The target is a DUF3127 domain-containing protein from bacteria, and the sequence shown may be only one domain of it. The binder is a nanobody of 120 residues, a single antibody domain that reaches its target mainly through three loops, CDR1, CDR2 and CDR3. Residues of both chains are numbered sequentially along the sequences below, not by an antibody scheme.

Target sequence: MKILGRIAEIKGSQQVSDTFRKRSFVVEYAENPQFPEYISFELIQDRCELLDSFQPGQEVEVSFNLKGRKWVNPEGETKYFNSLQAWRIEVPNNNGEQMPAIESSTSANNSMNDEDDLPF

Starting design: QVQLQESGGGSVQAGGSLRLSCVASGSVSNIYFMDWYRQAPGKQRELVAGISKTLNPFYGDFVKGRFTISRDNAKNTVYLQMDSLKPEDTAVYYCAAIELRRGAGDKTYWGHGTQVTVSS

Predicted structure:
């Protein structure tokens, strides 16, 4: 699945366990400009590094999978948990189909932040 | 500046195995991710698996343990071992190499693709 939006927030990397880390970011998605949606995505493990190439305010295309978990509590109640797992972040102008990466690097920003610390 | 050459595609019967290889050449020192994508006729391109320079793998949801990605940094080569192949795995498989560019958007190089055909 893929959406076009603008990065609203980039969070720090979270070390969840000794062998697992994740990093969240928020994209403003406004199919209707009057009603923007703020969509939280997660990157896991080394895919967290994909955000080093981007910063807040930047327009991006995000490719992701829908992730869902089912959990039944001790009382037999079923709970559902959803997340959006990103696997690619691209500068717009890629049609997403067999196109080479655009090499014209517009260095609009110098993001030097290494946010490796977990906020949780 | 980075050239990718896939090999190892072909035809097998369901339940069979194939091993894909992709060799990167040219300016390869800055390649962080090497990924495999696939595209079946009439479908969108989807991530199969990816692996970082530190050998951290990432798998698409449909893989379900059937495929294994590995990488030899000394040879600039990524491998995809595909076991228990199904007719649904029939697609063109593309190698991609991702160079991270801090603050400038990443750069992706694409291979030409290799056909995998799984007959029932």

Nothing here was tested at the bench: the structures and the effects on binding alike were computed by a model.

In the modelled starting complex, all three loops and part of the framework met the target. From CDR1, Asp35 formed a salt bridge with the target's Arg47, while Tyr32 lay against Glu49 and Phe33 against Asp46, Arg47 and Leu50. In CDR2, Ser52, Thr54 and Asn56 all hydrogen-bonded to Asp46, and Phe58 packed among Ile44, Arg47, Gln85 and Trp87. CDR3 placed Leu100 on Glu49 and Leu50, ran its backbone along Asp52 and Ser53, and hydrogen-bonded to Arg88 through Thr108. Framework residues closed the edges: Tyr37 and Leu47 on Trp87, Asp61 on Asn65 and Lys67, and Trp110 on Pro100. This design was the first reference.

The first step replaced the CDR3 threonine that faced Arg88, by the mutation T108Y. The T108Y variant showed poorer predicted binding, and the reference was kept. Thr108 had hydrogen-bonded to Arg88 of the target; for Tyr108 the model gave no placement firm enough to read contacts from. The much larger aromatic ring may not have fitted where threonine had been.

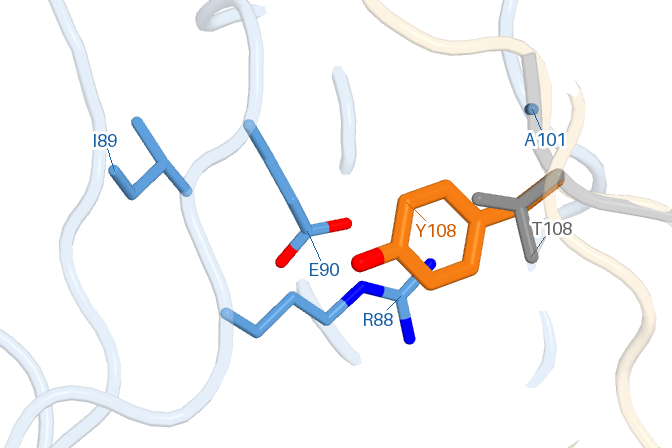
Close-up of T108Y, with the old side chain in gray, the new one in orange and the target's residues, among them Arg88 and Glu90, in blue. Dashes in these pictures mark polar contacts in a single prediction; the text counts only contacts that most of the models share.

The next step turned to CDR2, with T54R. Predicted binding with T54R improved by a large margin, and the variant became the reference. Thr54 had made a hydrogen bond to the target's Asp46; Arg54 made a salt bridge with it, although it also came near the like-charged Arg21. The pose shifted, and Tyr32 gained a hydrogen bond to Glu49. The likely reason is charge: a positive side chain suits this acidic part of the target.

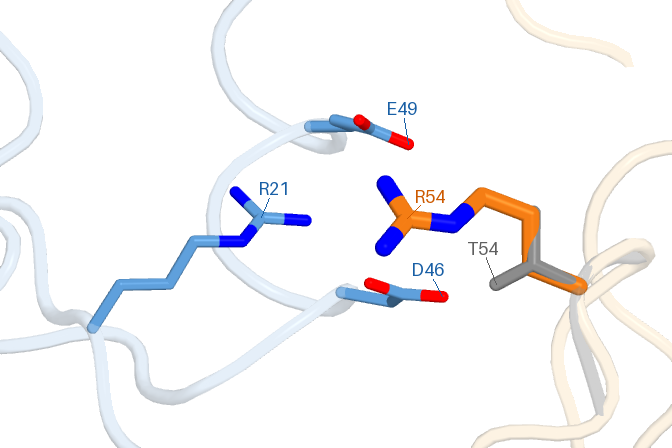
Close-up of T54R near the target's Arg21, Asp46 and Glu49.

Position 108 was then changed again, by T108E. In this model, T108E appeared to leave the binder worse at binding the target, so the reference stood. The hydrogen bond from Thr108 to Arg88 gave way to a salt bridge from Glu108 to the same residue, but the new acid also lay close to the target's Glu90, and the pose shifted. Repulsion between the two acids may have cost more than the salt bridge returned.

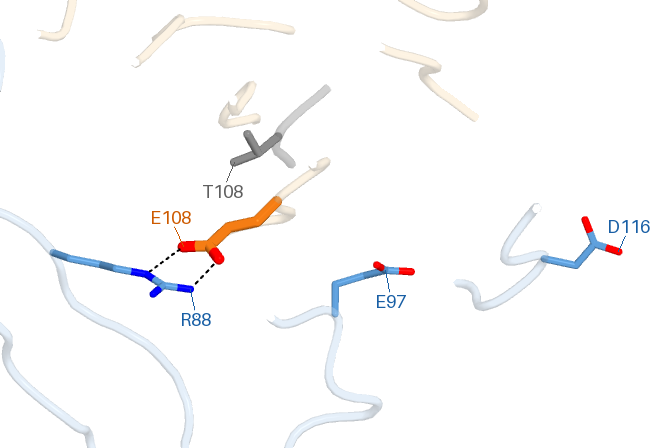
Close-up of T108E near the target's Arg88, Glu97 and Asp116.

In CDR2, the following step introduced I51K. It was through I51K that the binder was modified, and its predicted affinity for the target fell sharply; the reference was retained. Ile51 had only skirted Arg47 of the target, and with Lys51 the model reached no dependable pose. A positive charge brought towards an arginine is a plausible cause, though there were no contacts to confirm it.

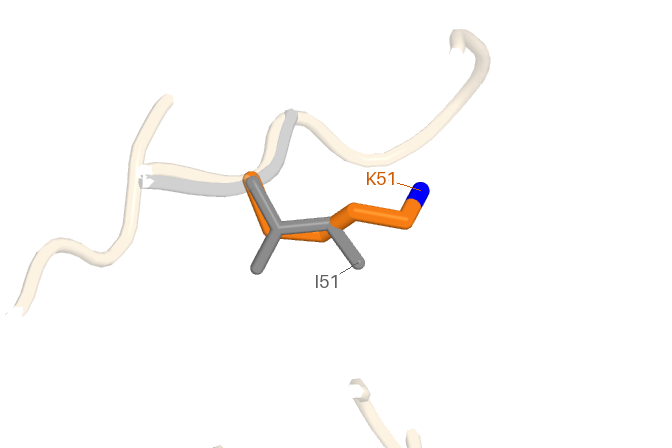
Close-up of I51K, with no target residue near enough to be drawn.

Y32R followed, in CDR1. The Y32R variant showed essentially unchanged predicted binding and was not carried forward. Tyr32 had both hydrogen-bonded to and packed against the target's Glu49; Arg32 held the same residue by a salt bridge. The pose shifted and Asn56 came to rest on Gln45. The gain in charge pairing perhaps offset the loss of the aromatic contact.

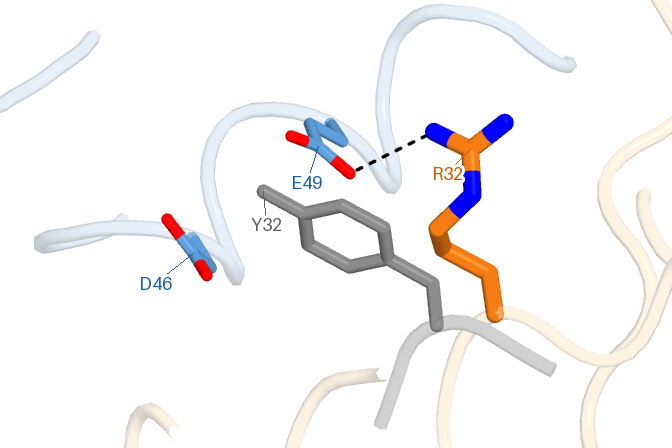
Close-up of Y32R near the target's Asp46 and Glu49.

The next mutation, G105L, placed a side chain on a CDR3 glycine. Predicted binding with G105L worsened, and the reference remained. Gly105 had paired backbone to backbone with the target's Ser53. Leu105 lost that pairing and packed on Val91 instead; the pose shifted, Asp106 gained a hydrogen bond to Ser53, and Leu100 came away from Leu50. The bulk of leucine probably kept the loop from lying as close as glycine had allowed.

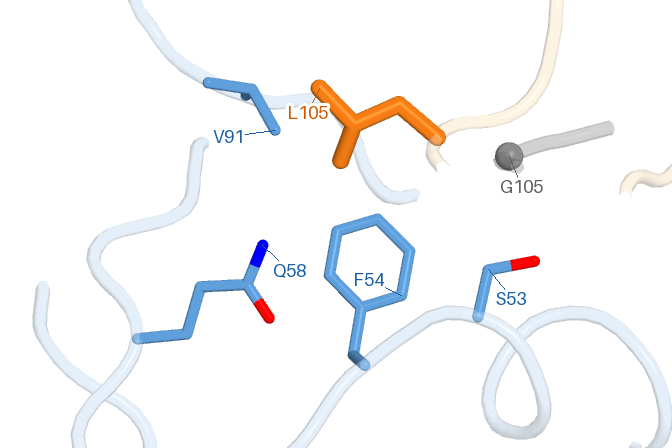
Close-up of G105L near the target's Ser53, Phe54, Gln58 and Val91.

Position 54 was revisited with R54G. In this model, R54G appeared to leave the binder worse at binding the target, and Arg54 was kept. The arginine had bridged to Asp46 of the target while lying near Arg21; Gly54 made no steady contact, and the pose shifted. Glycine has no side chain with which to answer the acid, which fits the earlier result at this position.

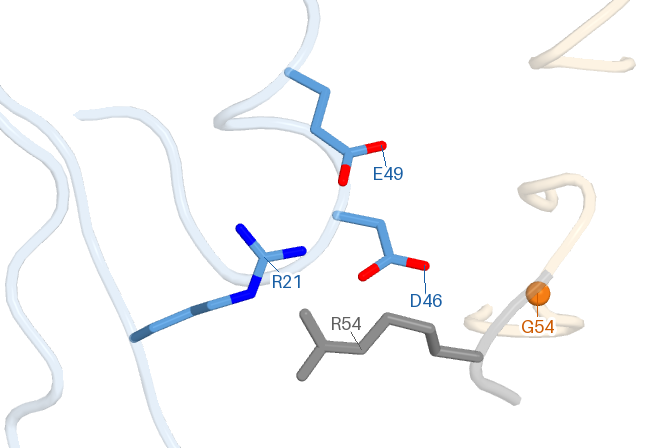
Close-up of R54G near the target's Arg21, Asp46 and Glu49.

G103K then changed another CDR3 glycine. It was through G103K that the binder was modified, and its predicted affinity for the target held roughly steady, leaving the reference in place. Gly103 had paired through its backbone with the target's Ser53. Lys103 lost this bond and lay only loosely near Asp52, Ser53 and Gln55. A weak attraction between the lysine and Asp52 may have made up the difference.

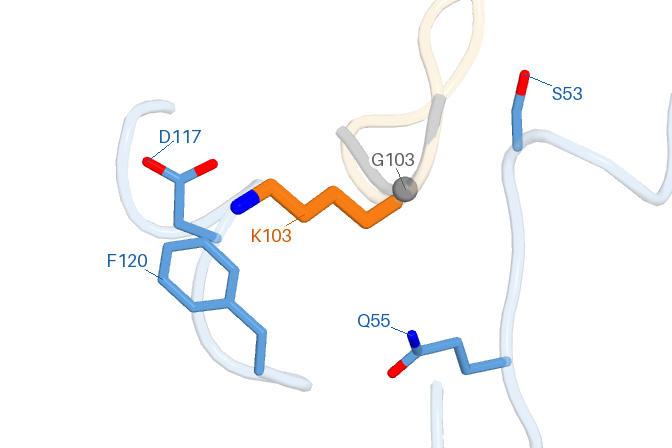
Close-up of G103K near the target's Ser53, Gln55, Asp117 and Phe120.

The next step, D106P, lay further along the same loop. The D106P variant showed better predicted binding and became the reference. Asp106 had made only slight contact with the target, around Leu50, Ser53, Phe54 and Ile89. Pro106 packed on Ser53 and Phe54, the pose shifted, and the backbone of Gly103 gained a hydrogen bond to Gln58. A compact, nonpolar side chain probably suits the neighbourhood of Phe54 better than a charged one.

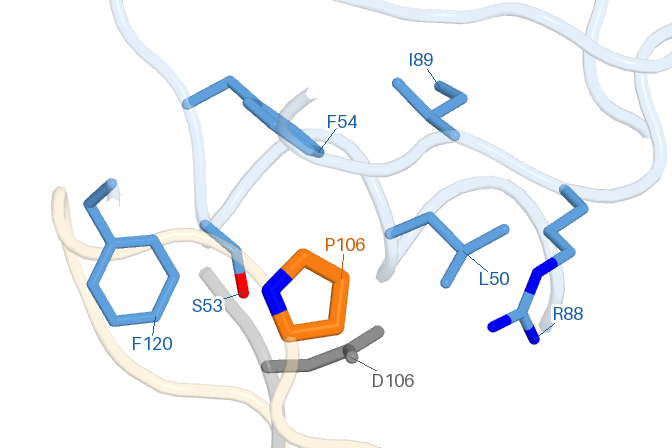
Close-up of D106P near the target's Leu50, Ser53, Phe54 and Ile89.

Y109N was made near the end of CDR3. Predicted binding with Y109N held at about the same level, and the reference did not change. Neither Tyr109 nor Asn109 kept a steady contact with the target, although the pose shifted. With so little contact to lose, a near-neutral result is unsurprising.

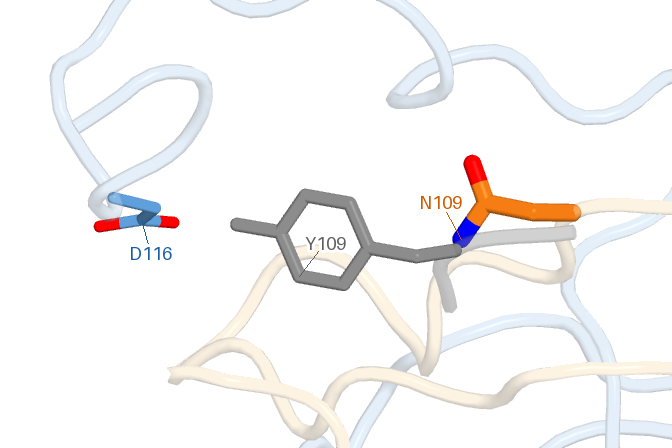
Close-up of Y109N near the target's Asp116.

In CDR2, N56Q lengthened a polar side chain. In this model, N56Q appeared to leave the binder no better or worse at binding the target, and Asn56 was retained. Both side chains hydrogen-bonded to the backbone of the target's Asp46 and packed against that residue. Gln56 also touched Gln45, while Tyr37 lost its packing on Arg88 as the pose shifted. The two amides are chemically alike, which may explain the small effect.

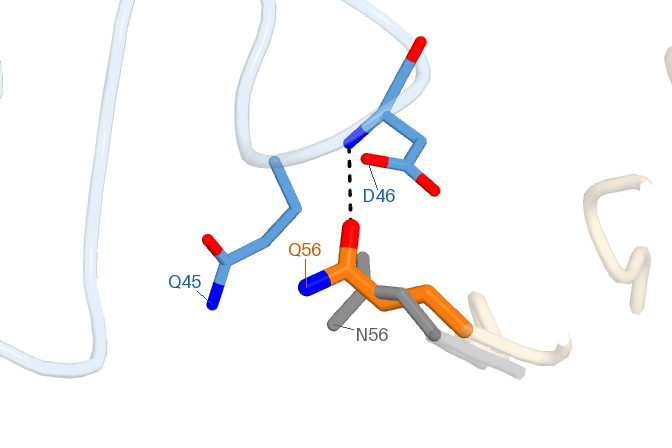
Close-up of N56Q near the target's Gln45 and Asp46.

The following step, D35A, removed the acid of CDR1. It was through D35A that the binder was modified, and its predicted affinity for the target fell steeply; the reference was kept. Asp35 had formed a salt bridge with Arg47 of the target. Ala35 cannot form one, and the model no longer settled on a pose it could support. Loss of the charge is the simplest explanation.

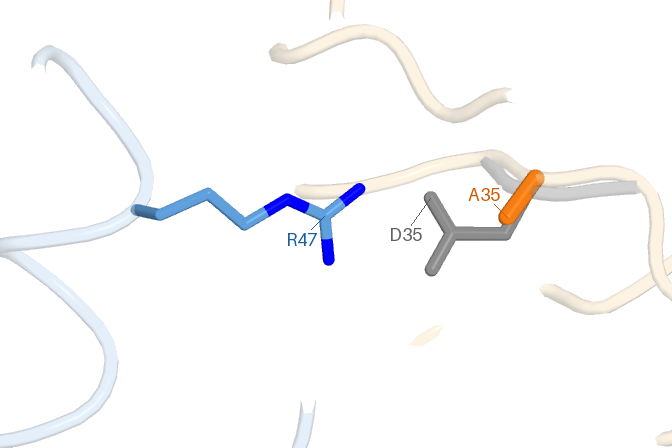
Close-up of D35A near the target's Arg47.

D35S tested a small polar residue at the same place. The D35S variant showed much poorer predicted binding, and Asp35 stayed. Once more the salt bridge to Arg47 was replaced by no reliable pose. Serine is polar but uncharged, so polarity alone was apparently not enough to stand in for the acid.

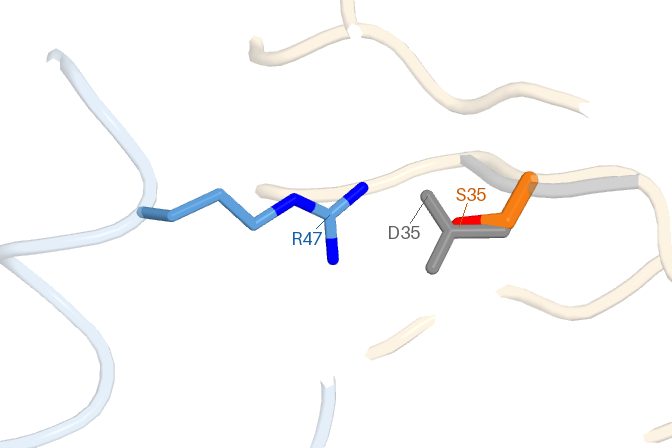
Close-up of D35S near the target's Arg47.

A104S came next, in CDR3. Predicted binding with A104S held close to that of the reference, which was left as it was. Ala104 had paired backbone to backbone with the target's Ser53. Ser104 lost that pairing and sat loosely near Ser53, Gln58 and Val91 in a shifted pose. The contacts do not show what compensated for the lost bond.

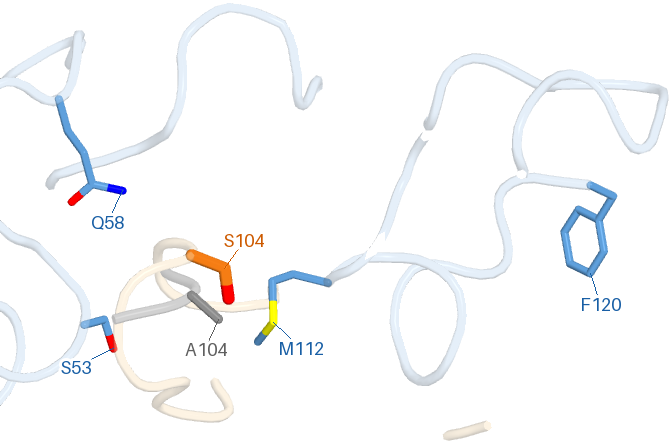
Close-up of A104S near the target's Ser53 and Gln58.

The proline at position 106 was then exchanged by P106L. In this model, P106L appeared to leave the binder worse at binding the target, and Pro106 was kept. Leu106 still packed on Ser53 and Phe54 of the target and added Leu50, but the pose shifted and Gly103 lost its backbone hydrogen bonds to Ser53 and Gln58. Greater nonpolar contact was probably outweighed by this disturbance of the loop.

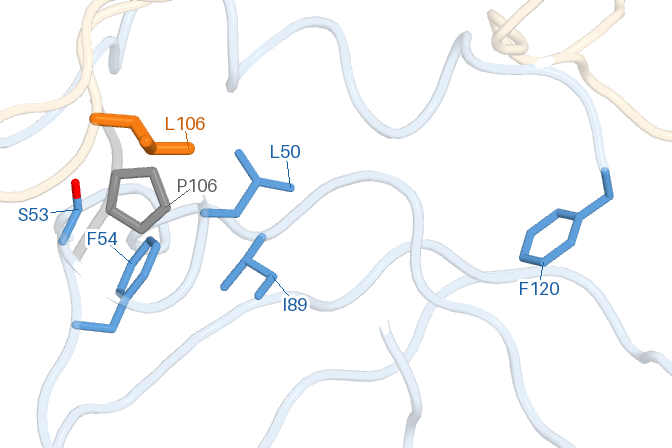
Close-up of P106L near the target's Leu50, Ser53, Phe54 and Ile89.

T108S returned to the residue facing Arg88. It was through T108S that the binder was modified, and its predicted affinity for the target fell, so the reference stood. The hydrogen bond of Thr108 to the target's Arg88 was lost, and Ser108 lay only loosely near Arg88 and Glu97 in a shifted pose. The smaller side chain seems to have held the arginine less well.

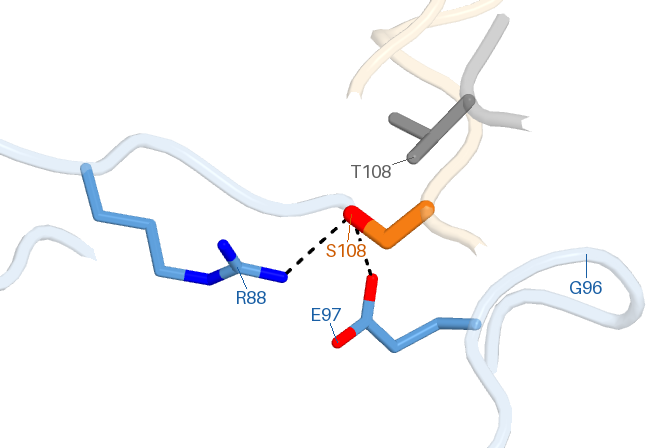
Close-up of T108S near the target's Arg88, Gly96 and Glu97.

T108E was now repeated, this time on a reference carrying Pro106 in place of Asp106. The T108E variant showed better predicted binding and became the reference. Glu108 again replaced the hydrogen bond to the target's Arg88 with a salt bridge, but no longer lay close to Glu90. The pose shifted; Gln39 gained packing on Ile102, while Gly103 lost its bond to Gln58. The absence of a second acid at position 106 may have helped the glutamate to settle.

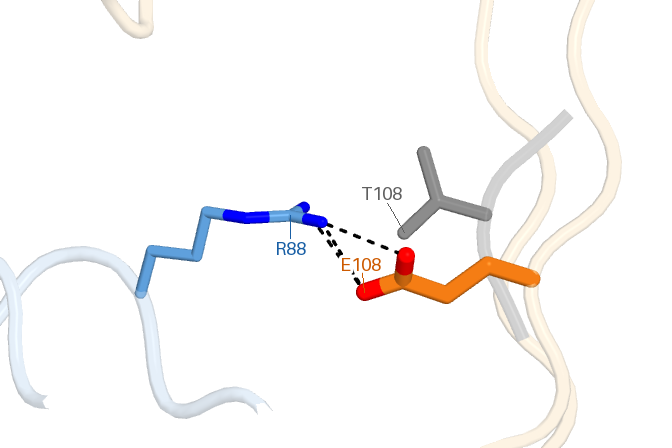
Close-up of T108E, on the Pro106 background, near the target's Arg88.

In CDR2, F58Y added a hydroxyl group to an aromatic ring. Predicted binding with F58Y held at much the same level, and Phe58 was retained. Tyr58 still packed on Ile44, Arg47 and Trp87 of the target and exchanged its packing on Gln85 for a hydrogen bond. Elsewhere, Tyr94 and Trp110 lost their contact with Pro100. The new polar contact and these losses may roughly have cancelled.

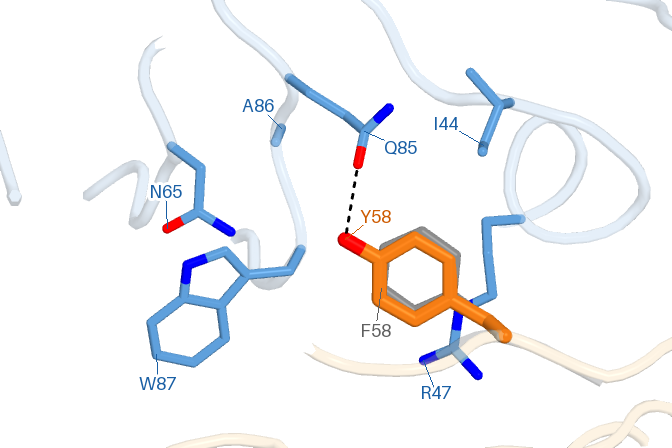
Close-up of F58Y near the target's Ile44, Arg47, Gln85 and Trp87.

The last step, G105K, placed a charged chain on the CDR3 glycine. In this model, G105K appeared to leave the binder far worse at binding the target, and the reference was unchanged. The backbone pairing of Gly105 with the target's Ser53 was lost and Lys105 packed on Val91. As the pose shifted, Tyr37 left Arg88, Gln39 left Ile102 and Asp61 lost its hydrogen bond to Asn65. As with leucine, a long side chain probably did not fit here.

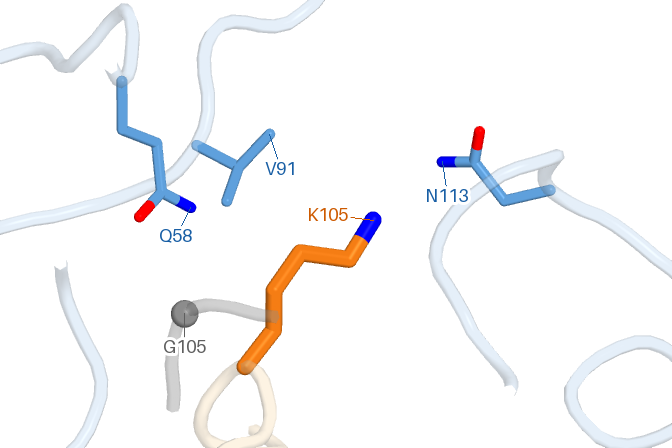
Close-up of G105K near the target's Gln58, Val91 and Asn113.

The best design overall was therefore the starting nanobody with T54R, D106P and T108E, and its predicted binding was far better than that of the start.

Final design: QVQLQESGGGSVQAGGSLRLSCVASGSVSNIYFMDWYRQAPGKQRELVAGISKRLNPFYGDFVKGRFTISRDNAKNTVYLQMDSLKPEDTAVYYCAAIELRRGAGPKEYWGHGTQVTVSS

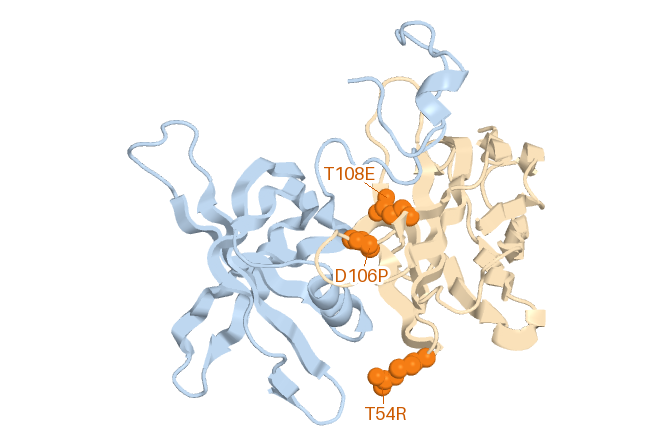
The whole final complex, with the target in pale blue, the binder in pale orange and the side chains that differ from the start as orange spheres.

Taken together, the predictions favor a binder that answers the target's charges in kind. At position 35 they favor an acid facing Arg47, since neither alanine nor serine could replace it. At position 54 they favor arginine, which in the final model bridged to both Asp46 and Glu49; threonine and glycine were each poorer. At position 108 glutamate was favored opposite Arg88, but only once proline had replaced the aspartate at 106; before that, threonine was the better choice. Serine and tyrosine were also poorer than threonine, each tested on a different background. Position 106 itself favored compact proline over aspartate or leucine, beside Ser53 and Phe54.

Position 105 is best left as glycine, close to Ser53, because both longer side chains weakened predicted binding. A lysine at position 51, towards Arg47, is also to be avoided. Single changes at positions 32, 56, 58, 103, 104 and 109 made little difference, so these sites appear tolerant of the substitutions tried, though not necessarily of others. Phe33, Leu100 and Trp110 also made contacts in the final model, with Phe33 and Leu100 on Leu50 and Trp110 around Pro100, but they were never varied, and how much they contribute remains open.